Biochemist: What surface of the target does this antibody Fv cover?

Structural biologist: A mostly helical stretch of a chromo domain-containing protein from Bilateria, where a hydrophobic patch lies between acidic and basic side chains. Every structure and binding outcome here comes from prediction, not measurement.

Biochemist: The target sequence is: MGEDMYVVEKIVDVGIFDGIVKFKVRWKGYKADEDTWEPEENLESAPLALNKFFVTNPKKVARVRQSI

The starting Fv is: VH: QVQLLESGGKLVKPGGSLRLSCAASGFTDDYHVTIWIRQAPGKGLEWISYITELGGTTIYADSLMGRFTISRDNAKNSLYLQMNSLRTEDTAVYYCARKVYKPTEDPNESPLSVHWGQGTLVTVSS VL: DIVMTQSPLSLPVTPGEPASISCRSSQSLEDDDGVQWLEWYLQKPGQSPQLLIYLASKRASGVPDRFSGSGSGTDFTLKISRVEAEDAGVYYCMQTIQFPFTFGGGTKVEIK

The two are predicted to dock like this:
Amino acid sequence: MGEDMYVVEKIVDVGIFDGIVKFKVRWKGYKADEDTWEPEENLESAPLALNKFFVTNPKKVARVRQSI
Amino acid sequence: QVQLLESGGKLVKPGGSLRLSCAASGFTDDYHVTIWIRQAPGKGLEWISYITELGGTTIYADSLMGRFTISRDNAKNSLYLQMNSLRTEDTAVYYCARKVYKPTEDPNESPLSVHWGQGTLVTVSS
Amino acid sequence: DIVMTQSPLSLPVTPGEPASISCRSSQSLEDDDGVQWLEWYLQKPGQSPQLLIYLASKRASGVPDRFSGSGSGTDFTLKISRVEAEDAGVYYCMQTIQFPFTFGGGTKVEIK
């Protein structure tokens, strides 16, 4: 699969889907209704966005193991 | 009762290689990230790497010039720092630290805790 | 890389008195949302570092309320309202607004 032109603006949520941790992504230039759930391997170009999400949303991160 | 234990630090010659371990025990199944930090003798702290729990995101300080890599052994609950082409300026105590995110009901208490190992000394000298 | 400059380098303090440590960055640590990406660490003698403050002003779990952080942009301050003997050690600031993360040079707090 080729690289898309889309750039991660920020990460807005995290969840577990069938045992897989996924992150809800706000795409640069797109509205909230275009947010997608991405596994971590799709975010290797946006490590700062992940760190910012972890630090600013510690309660959401803490709930990952507790069923959404 | 949580514990991180770094090991593997020793004396090596310049140009040599060394693998450090960061072994975790007593942690619950909470999400975490791990950072590596080093401290040269008598000097301050230097961040060297960041890795997420599943290893999908791994970032290294540019000053390492690609000489270090992290691997994981989930069965042993361990991370390994492979250090190659060692230089005298790599002489330091190496620490691993986990940032762990646990639920809390206290609105004034952070769900974030940070746990450190005791460090392991790497000496690079001819 | 963002350079972090701490002052003073050494700070002798009488127990029970306040202490103040300055950290300046070569670039703003404020993001587009006004969040300040600055952490404070303490390394007590013979020990590993420990996190005191994150996001410039939030205390980490278990940190006493005598520790407070403030500042924005390029100027940040850690204050200890009443220093105790156990507060001795080297204090470091670290920016996390961009990779690589970088530490200040440290401020050694000594109890007199």

Numbering runs sequentially along each chain. Binder residues are marked heavy or light, and all others are the target's.

Heavy G56 grazes E40 and E44, while light F99 rests on P47 and L48. What does heavy G56I with light F99I do?

Structural biologist: Predicted binding is essentially unchanged, so the starting design remains the incumbent, the best so far and the base for the next variant. Heavy I56 meets E40, E41 and E44, while light I99 keeps L48 but loses P47. Gain and loss may cancel.

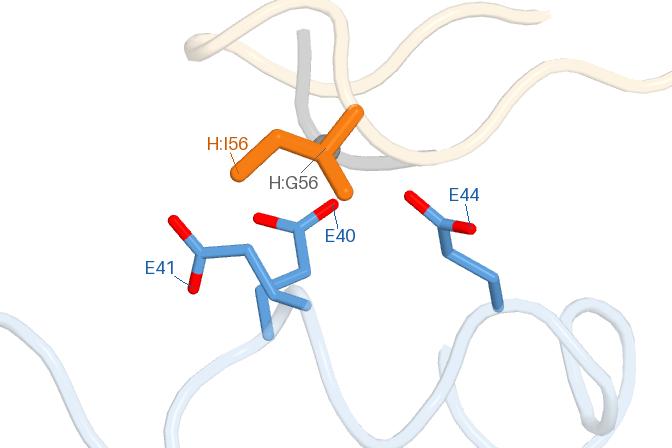
Heavy G56I beside E40, E41 and E44, with the old residue gray, the new one orange and the target's residues blue. Throughout, dashed lines are the polar contacts of just the one model drawn; some don't hold up in repeat predictions, and the text doesn't count them.

Biochemist: Heavy T52 hydrogen-bonds to E40 and touches F54; light W37 covers K52, V55 and T56. What about heavy T52R with light W37A?

Structural biologist: Again binding is predicted to stay about level, and the incumbent stands. The pose shifts, heavy R52 forms a salt bridge with E40, and light A37 makes no lasting contact. The charge pair may offset the lost aromatic surface.

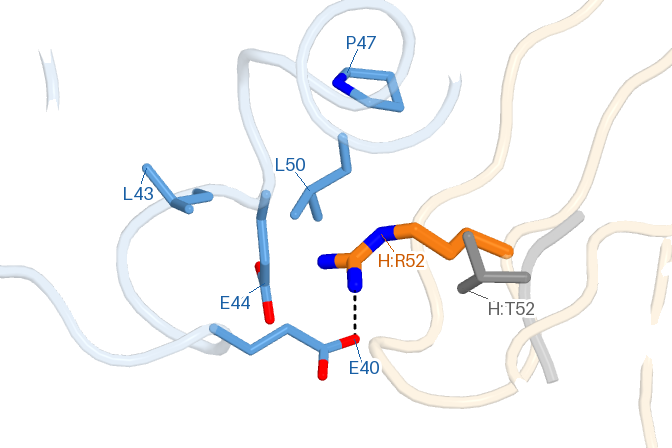
Heavy T52R near E40, E44 and P47, with the old binder overlaid on the new pose.

Biochemist: And heavy D30Y/P111M with light F99Y? Heavy D30 brushes R65, heavy P111 sits against P58 and K59, and light F99 against P47 and L48.

Structural biologist: That is predicted to weaken binding. Light Y99 keeps the same partners and heavy Y30 reaches A62, but heavy M111 comes away from the target and heavy D29 loses its salt bridge to R65. Those losses plausibly dominate.

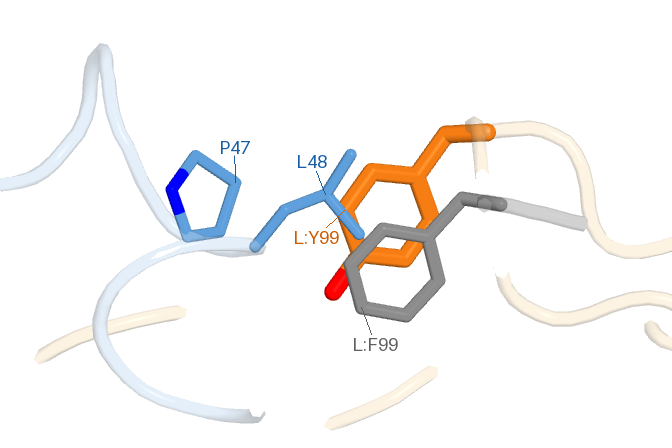
Light F99Y beside P47 and L48.

Biochemist: Heavy K102 only skims A62, heavy P107 skims K59, and light L55 leans on V55. How does heavy K102D/P107W with light L55F fare?

Structural biologist: Predicted binding weakens sharply. Heavy W107 finds T56, heavy D102 hardly reaches P58, and light F55 stays on V55. However, heavy P111 loses P58, light W37 loses T56 and light Y54 loses V55, suggesting that the added bulk displaces useful neighbours.

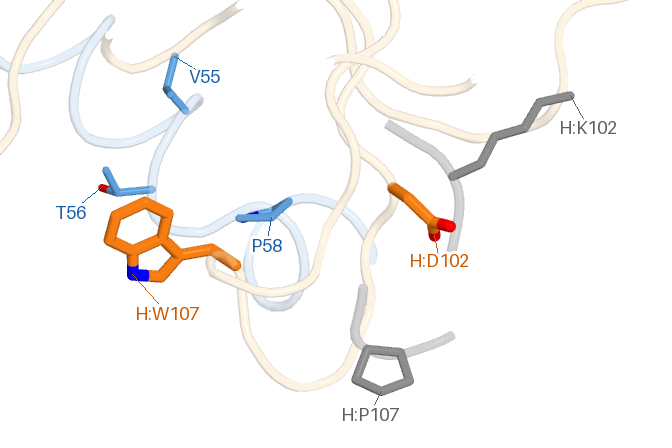
Heavy K102D/P107W near V55, T56 and P58, with the old binder overlaid on the new pose.

Biochemist: Heavy Y31 contacts V21, F54 and V61, and heavy E53 pairs with R65. What follows from heavy Y31H/E53R?

Structural biologist: It is predicted to strengthen binding greatly and becomes the incumbent. In a shifted pose, heavy R53 forms a salt bridge with E40, while heavy H31 lies against L50 and F54 and hydrogen-bonds to N51. Heavy D30 takes over R65 from heavy D29, and heavy T52 bonds to E44. The charge reversal may draw CDR-H2 onto the acidic patch, though neither substitution is tested alone.

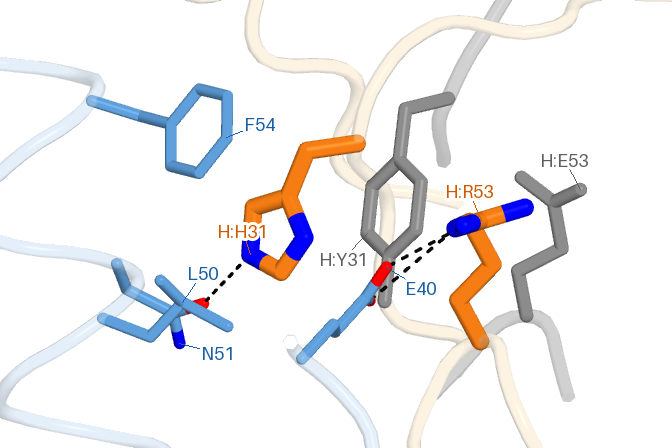
Heavy Y31H/E53R with E40, L50, N51 and F54, the old binder overlaid on the new pose.

Biochemist: Now heavy L54 touches E40 and E41, heavy E105 engages K59, R63 and Q66, and light T96 grazes L48. What of heavy L54R/E105I with light T96N?

Structural biologist: Much weaker binding is predicted. Heavy R54 pairs with E40 and light N96 remains marginal, but heavy I105 gives up the R63 salt bridge and Q66 hydrogen bond. Heavy D30 also loses R65. The basic patch seems to need its acidic partners.

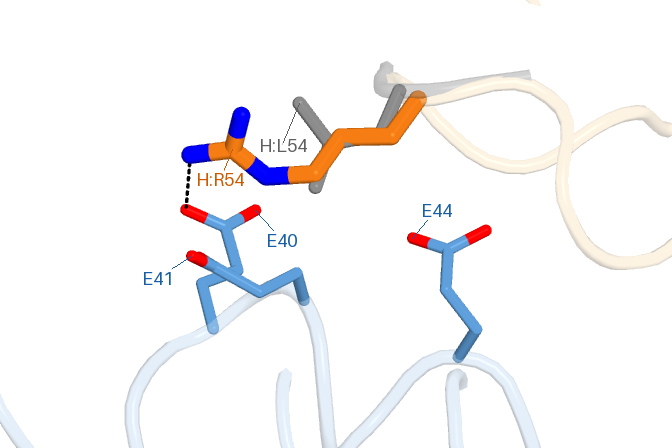
Heavy L54R beside E40, E41 and E44.

Biochemist: Consider heavy G56K/Y101R. The glycine's backbone bonds to E44, and the tyrosine lies across N51, F54 and V55.

Structural biologist: The pair is predicted to weaken binding. Heavy K56 retains the E44 bond. Heavy R101 bonds to the backbone of F54 and V55 but leaves N51, and heavy P103 loses V61. New polar bonds may not repay removing a ring from a hydrophobic patch.

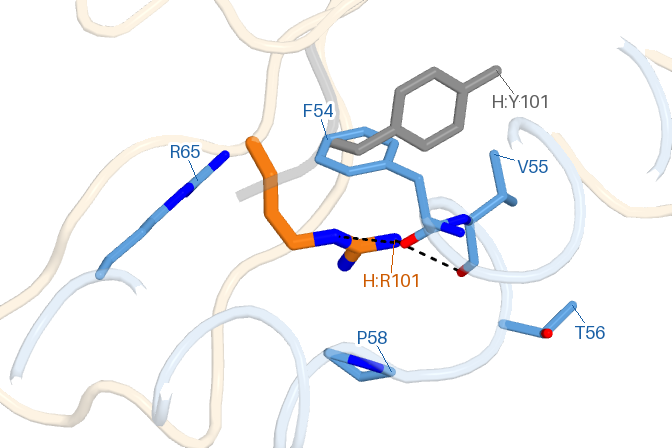
Heavy Y101R near F54, V55, P58 and R65, with the old binder overlaid on the new pose.

Biochemist: What about heavy H31Y/L54R with light D33Y? Heavy H31 meets L50, N51 and F54, heavy L54 meets E40 and E41, and light D33 pairs with K52.

Structural biologist: Binding is predicted to weaken considerably. Heavy Y31 keeps the histidine's partners, and heavy R54 pairs with E41. But light Y33 turns to K10, and light D31 also loses its salt bridge to K52. Abandoning that lysine is a likely cost.

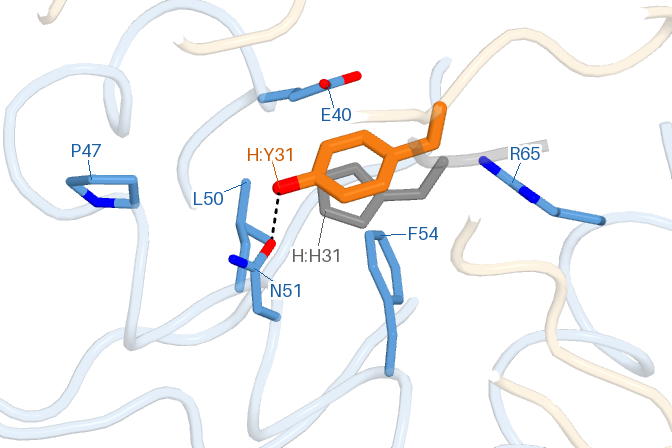
Heavy H31Y among E40, L50, N51 and F54.

Biochemist: And heavy L54H/Y101Q, replacing the leucine on E40 and E41 and the tyrosine on N51, F54 and V55?

Structural biologist: The prediction is weaker binding. Heavy H54 trades E40 for E44. Heavy Q101 keeps F54 and V55 but loses N51, and heavy E105 loses Q66. The missing tyrosine may again matter, although it is not isolated.

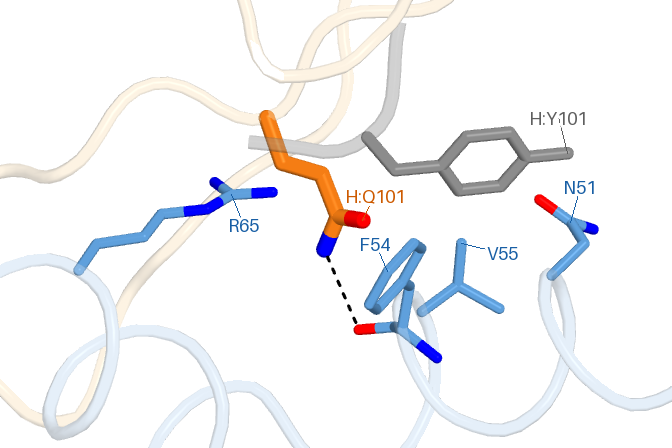
Heavy Y101Q with N51, F54, V55 and R65.

Biochemist: Heavy H31 sits at L50, N51 and F54, light D31 pairs with K52, and light F101 touches L48. What does heavy H31W with light D31Q/F101W give?

Structural biologist: It is predicted to weaken binding markedly. Both tryptophans keep the old neighbours, though heavy W31 hydrogen-bonds to E40 instead of N51. Light Q31 cannot form the K52 salt bridge, and light D32 comes near the like-charged E9. Poorer charge matching could be responsible.

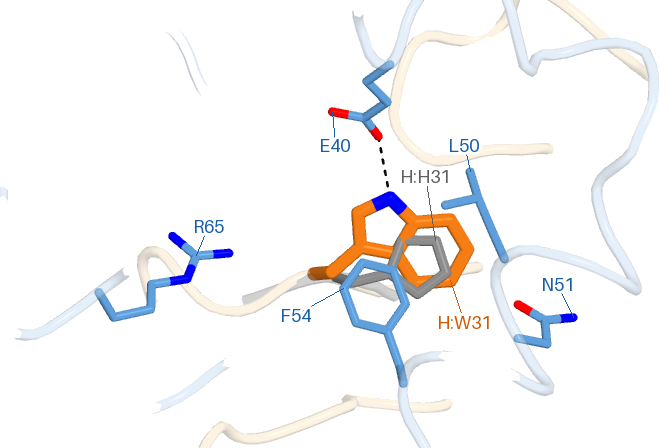
Heavy H31W among E40, L50, N51 and F54.

Biochemist: Heavy T104 bonds backbone to backbone with P58 and K59, light D31 holds K52, and light L55 covers V55. How about heavy T104I with light D31E/L55G?

Structural biologist: Modelled binding is far weaker, even though light E31 preserves the salt bridge. Heavy I104 loses the backbone bonds, and light G55 has no side chain to cover V55. Either loss could loosen the grip.

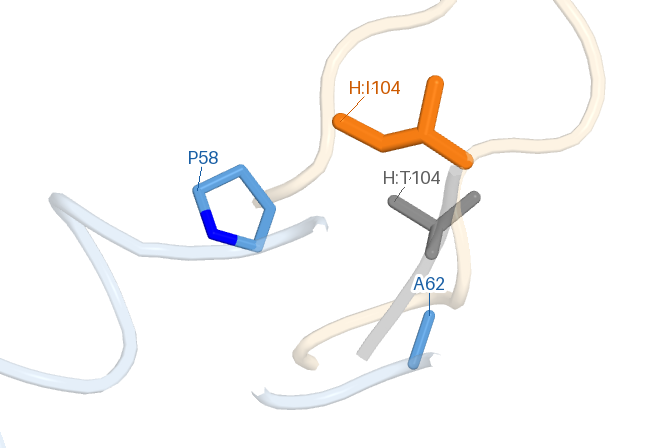
Heavy T104I near P58 and A62.

Biochemist: Heavy V33 brushes N51, heavy T52 bonds to E44, and light L55 contacts V55. What happens with heavy V33N/T52R and light L55W?

Structural biologist: They are predicted to weaken binding severely. No reliable arrangement of the complex emerges, so contacts cannot explain the result.

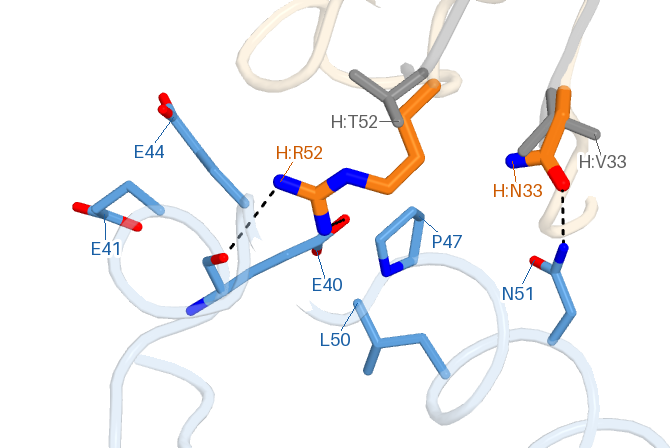
Heavy V33N/T52R with E40, E44, P47 and N51.

Biochemist: Take heavy L54F/G56K/K99Y. The leucine touches E40 and E41, the glycine bonds to E44, and the lysine has no consistent partner.

Structural biologist: This variant is predicted to strengthen binding and becomes the incumbent. Heavy F54 spreads over E40, E41 and E44, heavy K56 hydrogen-bonds to the backbone of E41, and both bond to E44 through their own backbones. Heavy H31 gains E40. A closer fit to the acidic patch seems likely. Heavy Y99 makes no stable contact, but could act indirectly.

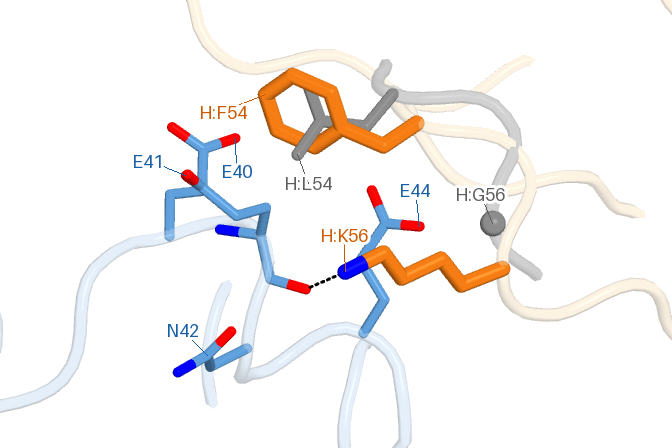
Heavy L54F/G56K beside E40, E41, N42 and E44.

Biochemist: With heavy F54 over those glutamates and heavy Y101 on N51, F54 and V55, what does heavy F54G/Y101F do?

Structural biologist: Predicted binding weakens steeply. Heavy F101 keeps the tyrosine's contacts, whereas heavy G54 retains only its backbone bond to E44. The pose shifts, separating heavy D30 from R65 and heavy H31 from E40. That points toward the lost CDR-H2 ring, without excluding a role for the tyrosine's hydroxyl.

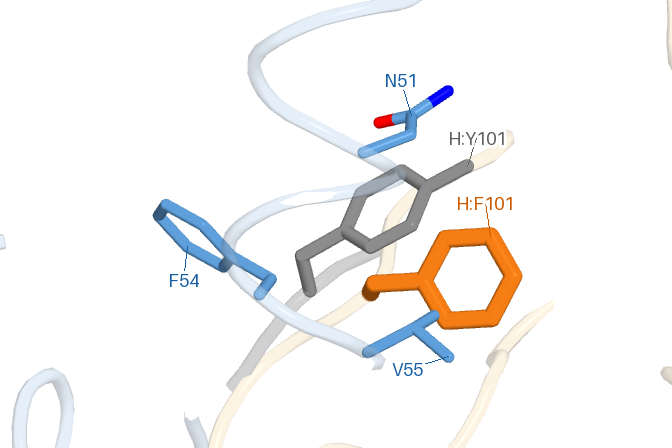
Heavy Y101F against N51, F54 and V55.

Biochemist: And heavy D29S/F54L/Y101D? The aspartate grazes R65, the phenylalanine covers E40, E41 and E44, and the tyrosine covers N51, F54 and V55.

Structural biologist: A large weakening of binding is predicted. Heavy S29 has no steady partner, and heavy L54 still touches the glutamates but loses its bond to E44. Heavy D101 gains a salt bridge to R65 while leaving N51 and V55, probably a poor exchange for aromatic packing.

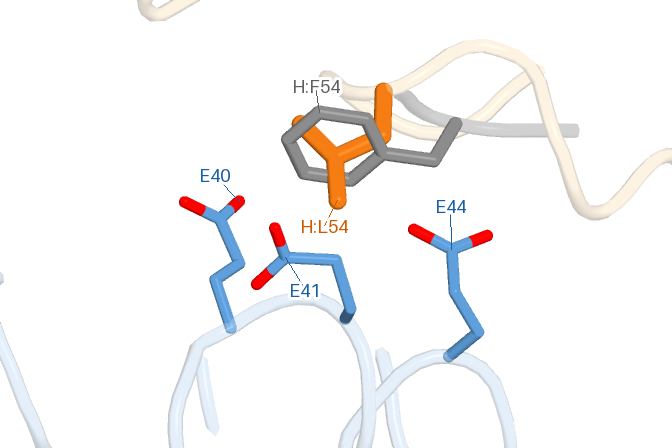
Heavy F54L beside E40, E41 and E44.

Biochemist: Which design is best overall?

Structural biologist: The one carrying heavy Y31H/E53R/L54F/G56K/K99Y, with the light chain unchanged. It is predicted to bind far more strongly than the start, with a confidently modelled interface.

Its sequence is: VH: QVQLLESGGKLVKPGGSLRLSCAASGFTDDHHVTIWIRQAPGKGLEWISYITRFGKTTIYADSLMGRFTISRDNAKNSLYLQMNSLRTEDTAVYYCARYVYKPTEDPNESPLSVHWGQGTLVTVSS VL: DIVMTQSPLSLPVTPGEPASISCRSSQSLEDDDGVQWLEWYLQKPGQSPQLLIYLASKRASGVPDRFSGSGSGTDFTLKISRVEAEDAGVYYCMQTIQFPFTFGGGTKVEIK

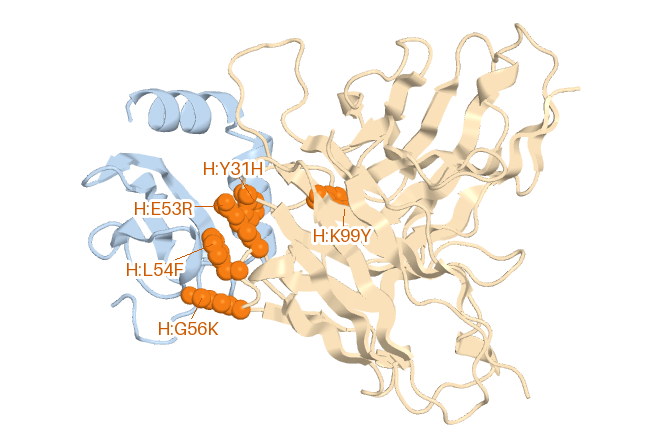
The final complex, with the target pale blue, the binder pale orange and side chains that differ from the start as orange spheres.

Biochemist: So what does this target want from a binder?

Structural biologist: Substitutions come in groups, so individual preferences are inferences. At the acidic E40, E41 and E44, the predictions favor positive side chains around an aromatic ring, as in heavy R53, heavy F54 and heavy K56, with backbone hydrogen bonds to E44. Across L50, N51, F54 and V55, they favor a compact polar ring at heavy 31, tyrosine at heavy 101 and hydrophobic cover from light L55.

The basic residues call for acids: light D31 and light D33 for K52, heavy E105 for R63, and heavy D30 for R65. The predictions also favor keeping heavy T104's backbone bond to P58. They argue against breaking those charge pairs, stripping the rings at heavy 54 and heavy 101, or adding bulk that gains a contact at its neighbours' expense.